# Substitutions in a nanobody designed against ribonuclease P protein component 1

The target was ribonuclease P protein component 1 from Candidatus Lokiarchaeota archaeon.

Target sequence: MKIKPRNIINQKLIGLRVQVLSVHNNLPKWEGLIIDETKNLFIISEKNKKKEIRIPKNGNLFRFYVKNKIIEVNGSLLIGRPEYRIKMKRKY

Starting nanobody, numbered sequentially like the target: QVQLQESGGGLVQAGGSLRLSCAASGSTSSITSMGWYRQAPGKEREFVAGINRSGNTRYADSVKGRFTISRDNDTVYLQMNSLKPEDTAVYYCAAELRQGGGATFVQEYWGQGTQVTVSS

Predicted structure:
Amino acid sequence: MKIKPRNIINQKLIGLRVQVLSVHNNLPKWEGLIIDETKNLFIISEKNKKKEIRIPKNGNLFRFYVKNKIIEVNGSLLIGRPEYRIKMKRKY
Amino acid sequence: QVQLQESGGGLVQAGGSLRLSCAASGSTSSITSMGWYRQAPGKEREFVAGINRSGNTRYADSVKGRFTISRDNDTVYLQMNSLKPEDTAVYYCAAELRQGGGATFVQEYWGQGTQVTVSS
Repeated sequence: MKIKPRNIINQKLIGLRVQVLSVHNNLPKWEGLIIDETKNLFIISEKNKKKEIRIPKNGNLFRFYVKNKIIEVNGSLLIGRPEYRIKMKRKY
Repeated sequence: QVQLQESGGGLVQAGGSLRLSCAASGSTSSITSMGWYRQAPGKEREFVAGINRSGNTRYADSVKGRFTISRDNDTVYLQMNSLKPEDTAVYYCAAELRQGGGATFVQEYWGQGTQVTVSS
């Protein structure tokens, strides 16, 4: 399935490269790989650092790097455990 | 459809200053933020400074207090003071365009880069 803005909320996100920005100013905060996910958090292996950081879905914008595209999603749309989020129906 | 032209790089002695400029042309009304990244030999490209349309700024910890980003219409500047040899890198201007809220594609535009070399 081709990943697009309208279906990103239904995708497996573990393994994707991501850039995290503040919803308030759209300026970069963190970069890395998504290594795990909970209802309210992404767990990210931070770029150029050998550490994991826990990033809330709320209050952040997430730029997923998918092949040669960049898809930005407000983290509030990604709230939910991955097993439920992937199966959620959306009105789009 | 956005073109970025950097200028202002060069060779400078440690402790010196340089001012980088990045002029955006083309369909610039949709740019949501602009910024500077740098890539030193053997390292991955890293964020240096960014500025949004409201004038909010953010800096990498390694440059806080020494670098100042500013914007005049479609031109962004990076004032670099108290330069150190570790600031040696190719500096890239970047512009980002996003359309609407929710989930969307982001378009990034990059300049060709300008070399900054700081000698001791």

All structures and binding effects described here were model predictions, and experiments might show otherwise.

## p.Ala103Pro

The CDR3 substitution p.Ala103Pro left predicted affinity essentially unchanged. Alanine had packed against the target's Pro5 and Val73, and proline also reached Ile8 and Leu77. The extra nonpolar contact brought no evident benefit, so the starting design remained the incumbent, the best design so far.

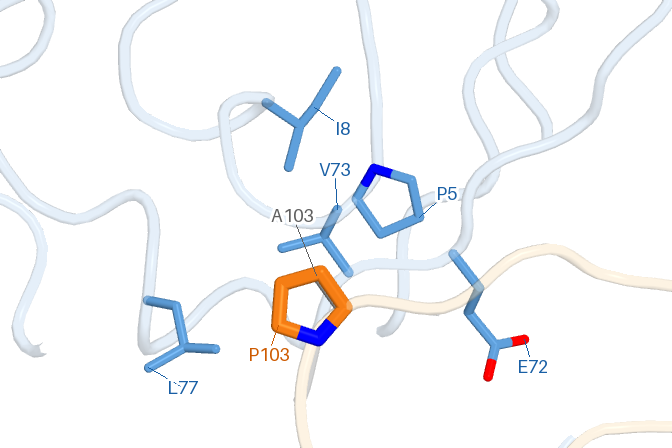
Close-up of p.Ala103Pro (old side chain gray, new orange) with target residues Pro5, Ile8, Val73 and Leu77 (blue). Dashes in these pictures mark polar contacts in a single prediction; the text follows the consensus of the predictions, so the two can differ.

## p.Gly102Met

Predicted affinity was higher with p.Gly102Met in CDR3, and this variant became the incumbent. Glycine had only grazed the target, whereas methionine packed against target Asn74 and Leu77 and formed a backbone hydrogen bond with Asn74. This anchoring probably outweighed the loss of packing between binder Val106 and target Arg63.

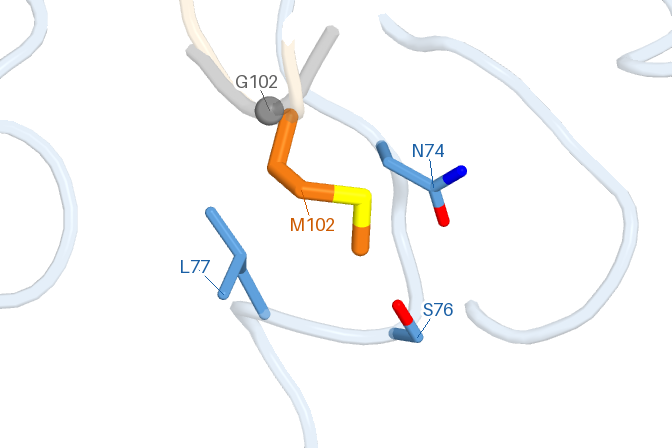
Position 102 in p.Gly102Met, beside target Asn74, Ser76 and Leu77.

## p.Ile51Thr, p.Thr57Tyr, p.Ala103Phe and p.Thr104Ser

Combining p.Ile51Thr and p.Thr57Tyr in CDR2 with p.Ala103Phe and p.Thr104Ser in CDR3 lowered predicted affinity, and the variant was dropped. Both CDR2 positions stayed marginal to target Leu27, and serine kept the backbone hydrogen bond to target Glu72. Phenylalanine extended alanine's packing to target Arg6, Ile8, Ile9 and Leu77. Contacts were gained, so they did not explain the decline.

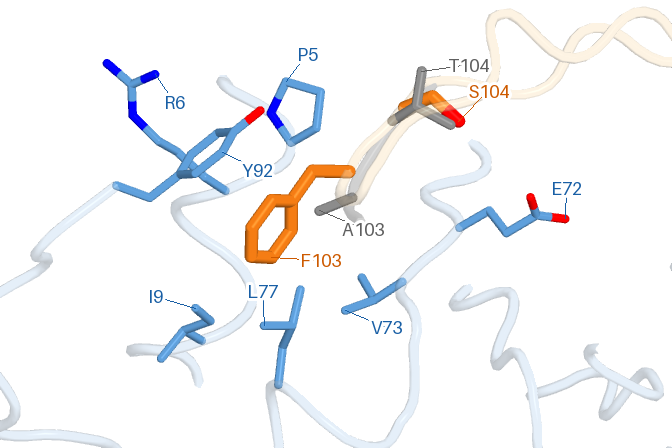
The p.Ala103Phe and p.Thr104Ser sites, with target Pro5, Arg6, Ile9, Glu72, Val73 and Leu77.

## p.Asn56Gln, p.Glu96Tyr, p.Ala103Ile and p.Thr104Ala

Together, p.Asn56Gln in CDR2 and p.Glu96Tyr, p.Ala103Ile and p.Thr104Ala in CDR3 gave higher predicted affinity, and all entered the incumbent. Glutamine stayed against target Asn25, while tyrosine replaced a salt bridge to target Arg63 with packing. Isoleucine kept target Pro5 and exchanged Val73 for Leu77, and alanine preserved the backbone bond to Glu72. Improved nonpolar packing may have helped, but no substitution could be credited individually.

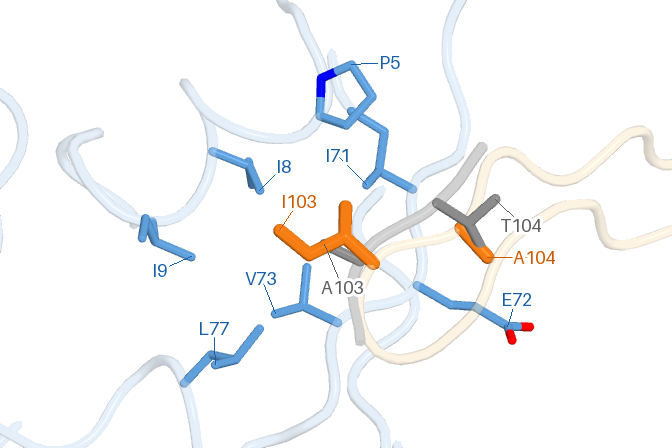
The p.Ala103Ile and p.Thr104Ala sites, with target Pro5, Glu72, Val73 and Leu77.

## p.Asn52Gln

With p.Asn52Gln in CDR2, predicted affinity held steady and the incumbent stood. The longer amide retained the hydrogen bond to the backbone of target Asn25 and added packing on Asn25 and Leu27, suggesting that either length could serve.

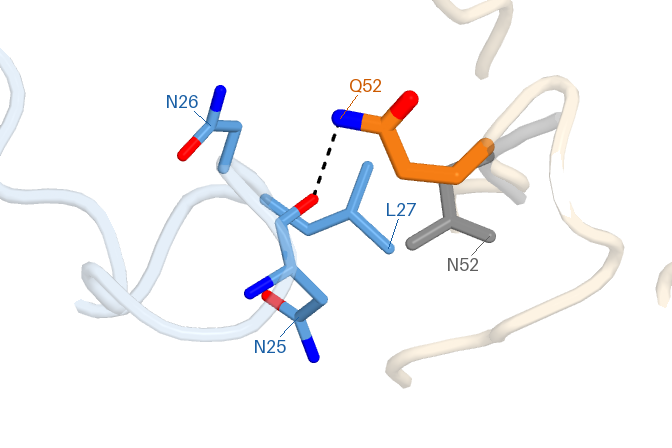
Position 52 in p.Asn52Gln, near target Asn25, Asn26 and Leu27.

## p.Val106Ile

The CDR3 variant p.Val106Ile matched the incumbent in predicted affinity and was not adopted. Like valine, isoleucine bonded to the backbone of target Ile70 and lay against Ile70 and Glu72. It also reached Arg63, to little apparent effect.

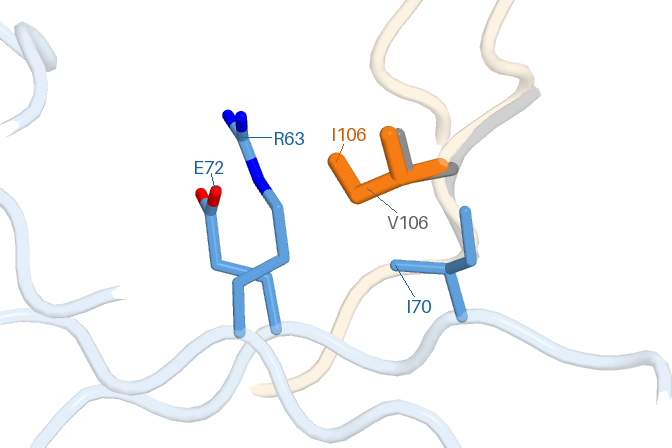
Position 106 in p.Val106Ile, facing target Arg63, Ile70 and Glu72.

## p.Gln56Trp, p.Arg98Tyr, p.Ile103Val and p.Val106Ile

Predicted affinity was much lower when p.Gln56Trp in CDR2 accompanied p.Arg98Tyr, p.Ile103Val and p.Val106Ile in CDR3, so none was kept. Arginine's salt bridge to target Glu72 disappeared, and the uncharged tyrosine found no stable partner. Tryptophan still lay on target Asn25, valine at 103 traded Leu77 for Val73, and position 106 kept its contacts. The missing charge pair was a plausible cause, though it was not isolated.

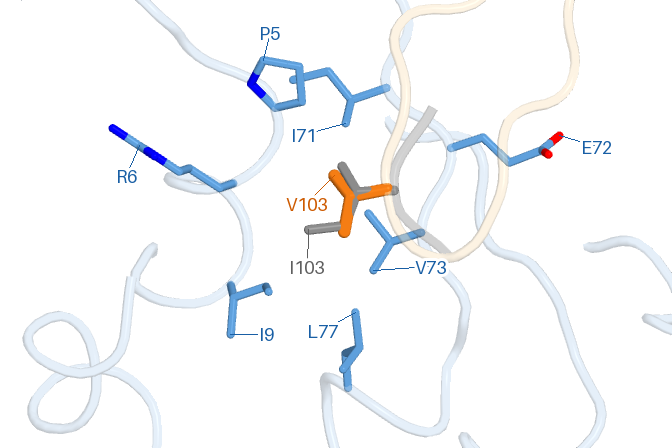
The p.Ile103Val site, with target Pro5, Val73 and Leu77.

## p.Tyr96Ile

Introducing p.Tyr96Ile into CDR3 made little difference to predicted affinity, and tyrosine was retained. Both side chains packed on target Arg63, which implied that an aromatic ring was unnecessary. Binder Phe105 lost contact with target Ile71 without obvious cost.

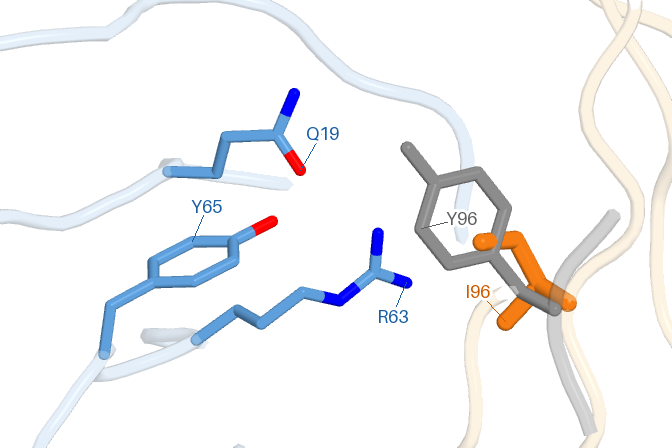
Position 96 in p.Tyr96Ile, with target Gln19, Arg63 and Tyr65.

## p.Thr57Ile

Predicted affinity was similar after p.Thr57Ile in CDR2, leaving the incumbent in place. Both residues merely brushed target Leu27, so the more hydrophobic side chain probably had little to bury. Framework Lys43 gained a contact with target Asn48.

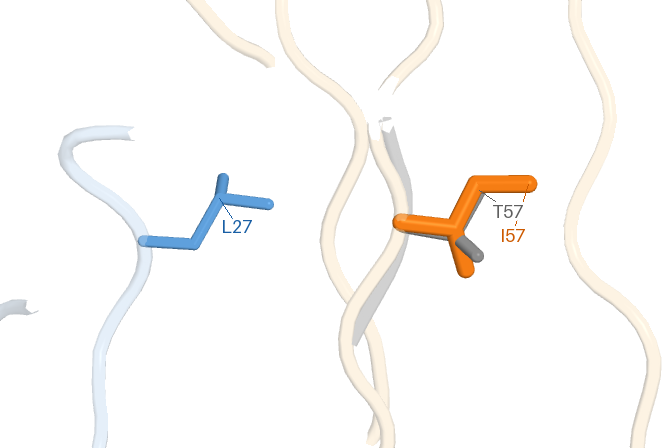
Position 57 in p.Thr57Ile, near target Leu27.

## p.Gln56Tyr, p.Ile103Tyr, p.Ala104Asn and p.Val106Phe

A variant carrying p.Gln56Tyr in CDR2 and p.Ile103Tyr, p.Ala104Asn and p.Val106Phe in CDR3 had far lower predicted affinity and was discarded. The original residues had engaged target Asn25, Pro5, Leu77, Ile70 and Glu72, but the variant could not be placed reliably, leaving its contacts unknown. The bulkier side chains may have hindered CDR3 from lying along the target strand.

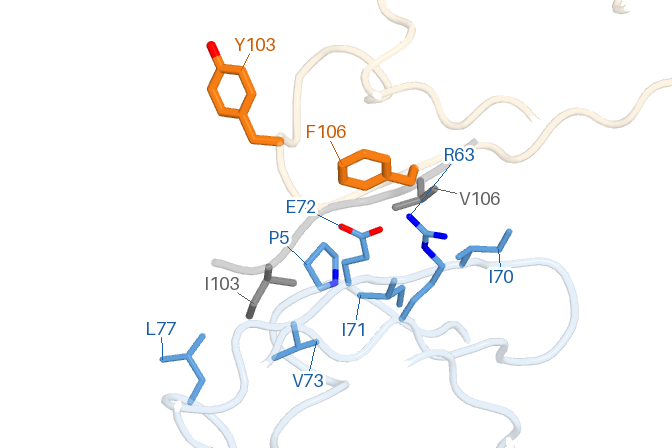
The p.Ile103Tyr and p.Val106Phe sites, laid onto the incumbent's pose, with target Pro5, Ile70, Glu72 and Leu77.

## p.Thr57Asn

The CDR2 substitution p.Thr57Asn had no appreciable effect on predicted affinity and was not carried forward. Asparagine, like threonine, scarcely met target Leu27, consistent with a peripheral position indifferent to polarity.

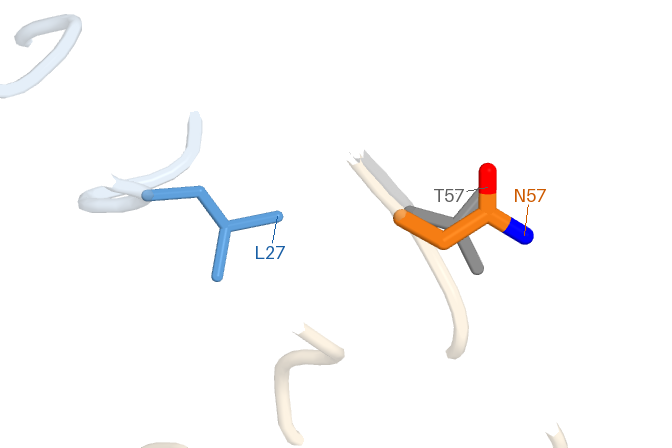
Position 57 in p.Thr57Asn, alongside target Leu27.

## p.Phe105Leu

In CDR3, p.Phe105Leu yielded higher predicted affinity and a new incumbent. Phenylalanine had packed on target Pro5 and Ile71, while leucine kept only Pro5. The contacts did not account for the gain, although a smaller aliphatic side chain may have fitted more easily.

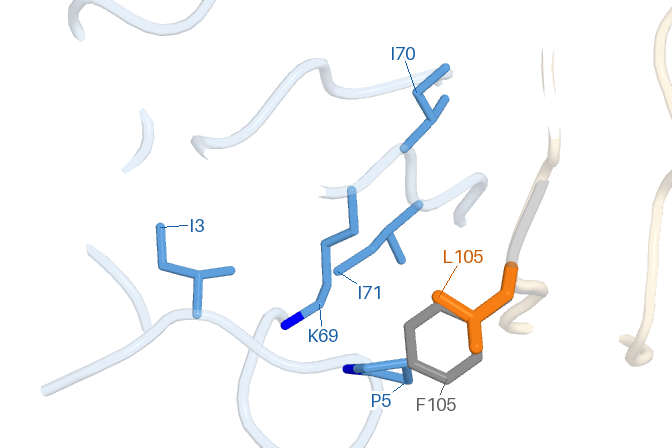
Position 105 in p.Phe105Leu, among target Ile3, Pro5, Lys69, Ile70 and Ile71.

## p.Arg98Lys

Predicted affinity barely moved with p.Arg98Lys in CDR3, and arginine stayed. Lysine reproduced both the packing and the salt bridge with target Glu72. Positive charge therefore seemed more important than the particular group carrying it.

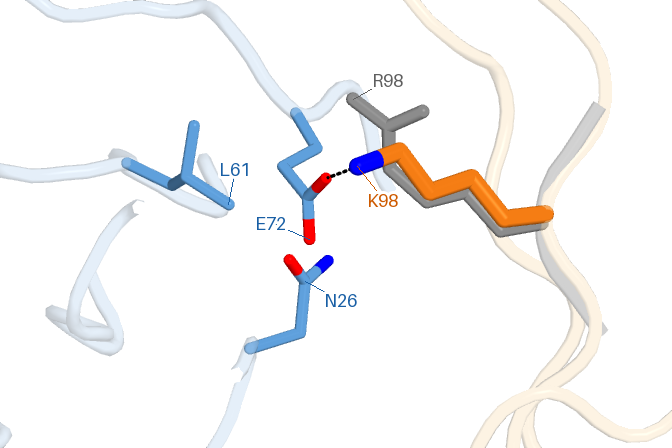
Position 98 in p.Arg98Lys, with target Asn26, Leu61 and Glu72.

## p.Thr57Val

The CDR2 variant p.Thr57Val was level with the incumbent in predicted affinity and was set aside. Position 57 remained at the fringe of target Leu27. Framework Arg45 lost its backbone hydrogen bond with target Lys47, and their positive charges lay close together, without a clear penalty.

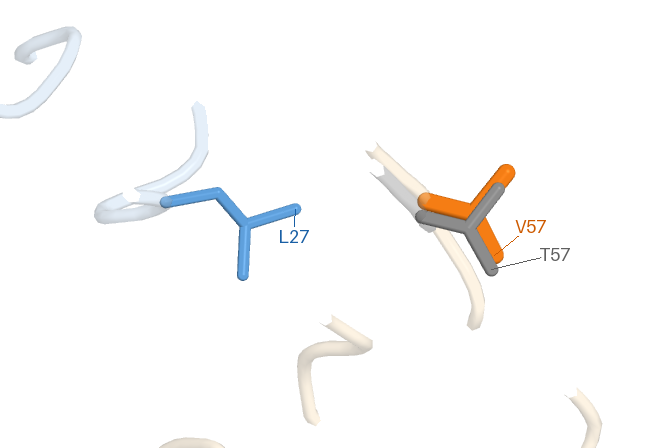
Position 57 in p.Thr57Val, next to target Leu27.

## p.Glu108Asp

Shortening a CDR3 side chain through p.Glu108Asp left predicted affinity about the same, and the incumbent was retained. Aspartate kept the packing on target Ile70 but lost glutamate's hydrogen bond and packing with Tyr65, which apparently contributed little.

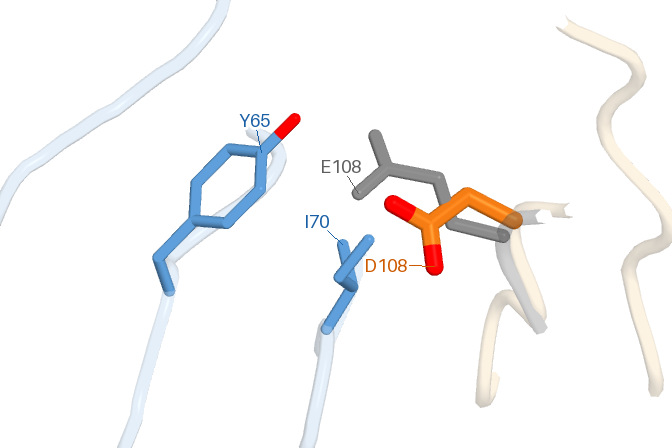
Position 108 in p.Glu108Asp, with target Tyr65 and Ile70.

## p.Gly50Phe, p.Thr57Gly, p.Met102Thr and p.Ala104His

Joining p.Gly50Phe and p.Thr57Gly in CDR2 to p.Met102Thr and p.Ala104His in CDR3 produced much lower predicted affinity, and none was retained. Threonine lost methionine's backbone bond and packing with target Asn74 and hardly reached Leu77. Phenylalanine gained packing on target Pro28, histidine added packing on Glu72, and position 57 remained marginal. Given methionine's earlier benefit, its removal probably contributed, though contacts also shifted elsewhere.

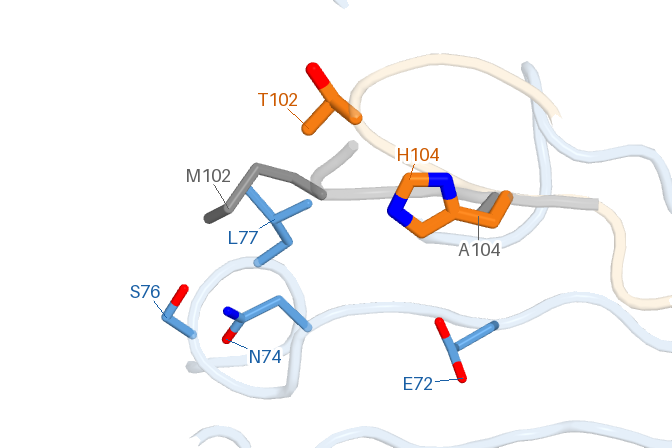
The p.Met102Thr and p.Ala104His sites, with target Glu72, Asn74, Ser76 and Leu77.

## p.Val106Thr

No clear change in predicted affinity followed p.Val106Thr in CDR3, so valine remained. The similarly shaped threonine preserved valine's contacts with target Ile70 and Glu72 and added a hydrogen bond to Glu72. The cost of removing water from its hydroxyl may have offset that bond.

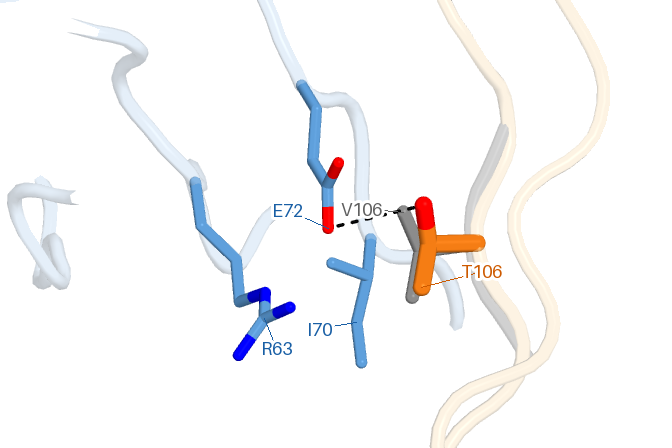
Position 106 in p.Val106Thr, against target Arg63, Ile70 and Glu72.

## p.Asn52Leu, p.Arg58Thr, p.Tyr96Lys and p.Arg98Met

With p.Asn52Leu and p.Arg58Thr in CDR2 and p.Tyr96Lys and p.Arg98Met in CDR3, predicted affinity was far lower and the incumbent stood. Leucine and threonine lost the hydrogen bonds to the backbones of target Asn25 and Pro28, respectively. Lysine brought a like charge near target Arg63, and methionine packed on Glu72 without a salt bridge. Framework contacts with target Gln19 and Lys47 were also lost. Any of these changes could have contributed.

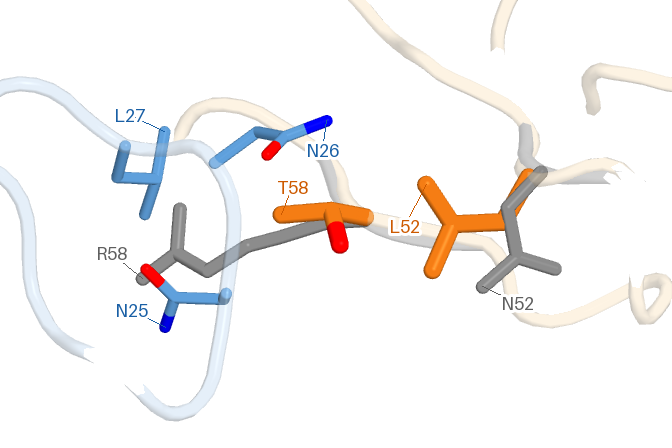
The p.Arg58Thr and p.Asn52Leu sites, with the old binder laid onto the new pose beside target Asn25, Asn26 and Leu27.

## The final design and the target's preferences

The best design carried p.Asn56Gln, p.Glu96Tyr, p.Gly102Met, p.Ala103Ile, p.Thr104Ala and p.Phe105Leu. Its predicted affinity was much higher than that of the starting nanobody, and its interface was modelled with confidence.

Final sequence: QVQLQESGGGLVQAGGSLRLSCAASGSTSSITSMGWYRQAPGKEREFVAGINRSGQTRYADSVKGRFTISRDNDTVYLQMNSLKPEDTAVYYCAAYLRQGGMIALVQEYWGQGTQVTVSS

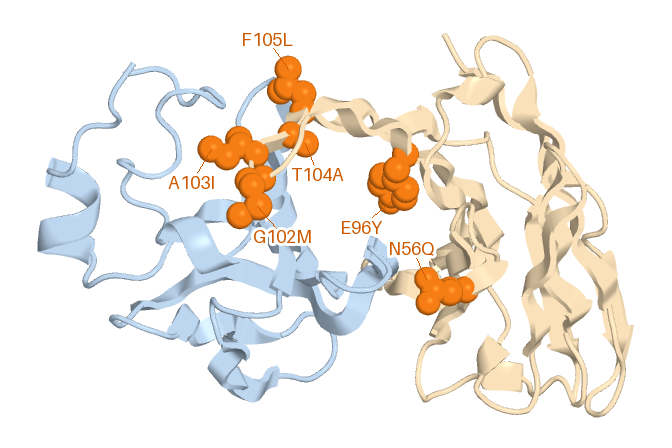
The final complex, with the target pale blue, the binder pale orange and the substituted side chains as orange spheres.

The predictions favored a CDR3 whose backbone paired with target Ile70, Glu72 and Asn74 through binder positions 106, 104 and 102. Methionine at 102, against target Leu77, and leucine at 105, against Pro5, were each individually favored. Isoleucine at 103 and alanine at 104 were supported only in combination. Position 106 accepted valine, isoleucine or threonine, 98 suited a positive side chain facing target Glu72, and 96 accepted tyrosine or isoleucine against Arg63.

In CDR2, the predictions were compatible with either amide at 52 and retained Arg58, each bonded to the target backbone, while position 57 was permissive. Framework Tyr37, Glu44, Arg45 and Phe47 met target Gln19, Lys47 and Pro28 but were never substituted. Although the evidence came from combined substitutions, the predictions disfavored losing the charge at 98, shortening Met102, removing the CDR2 hydrogen bonds, placing lysine at 96, and putting aromatic residues at 103 or 106.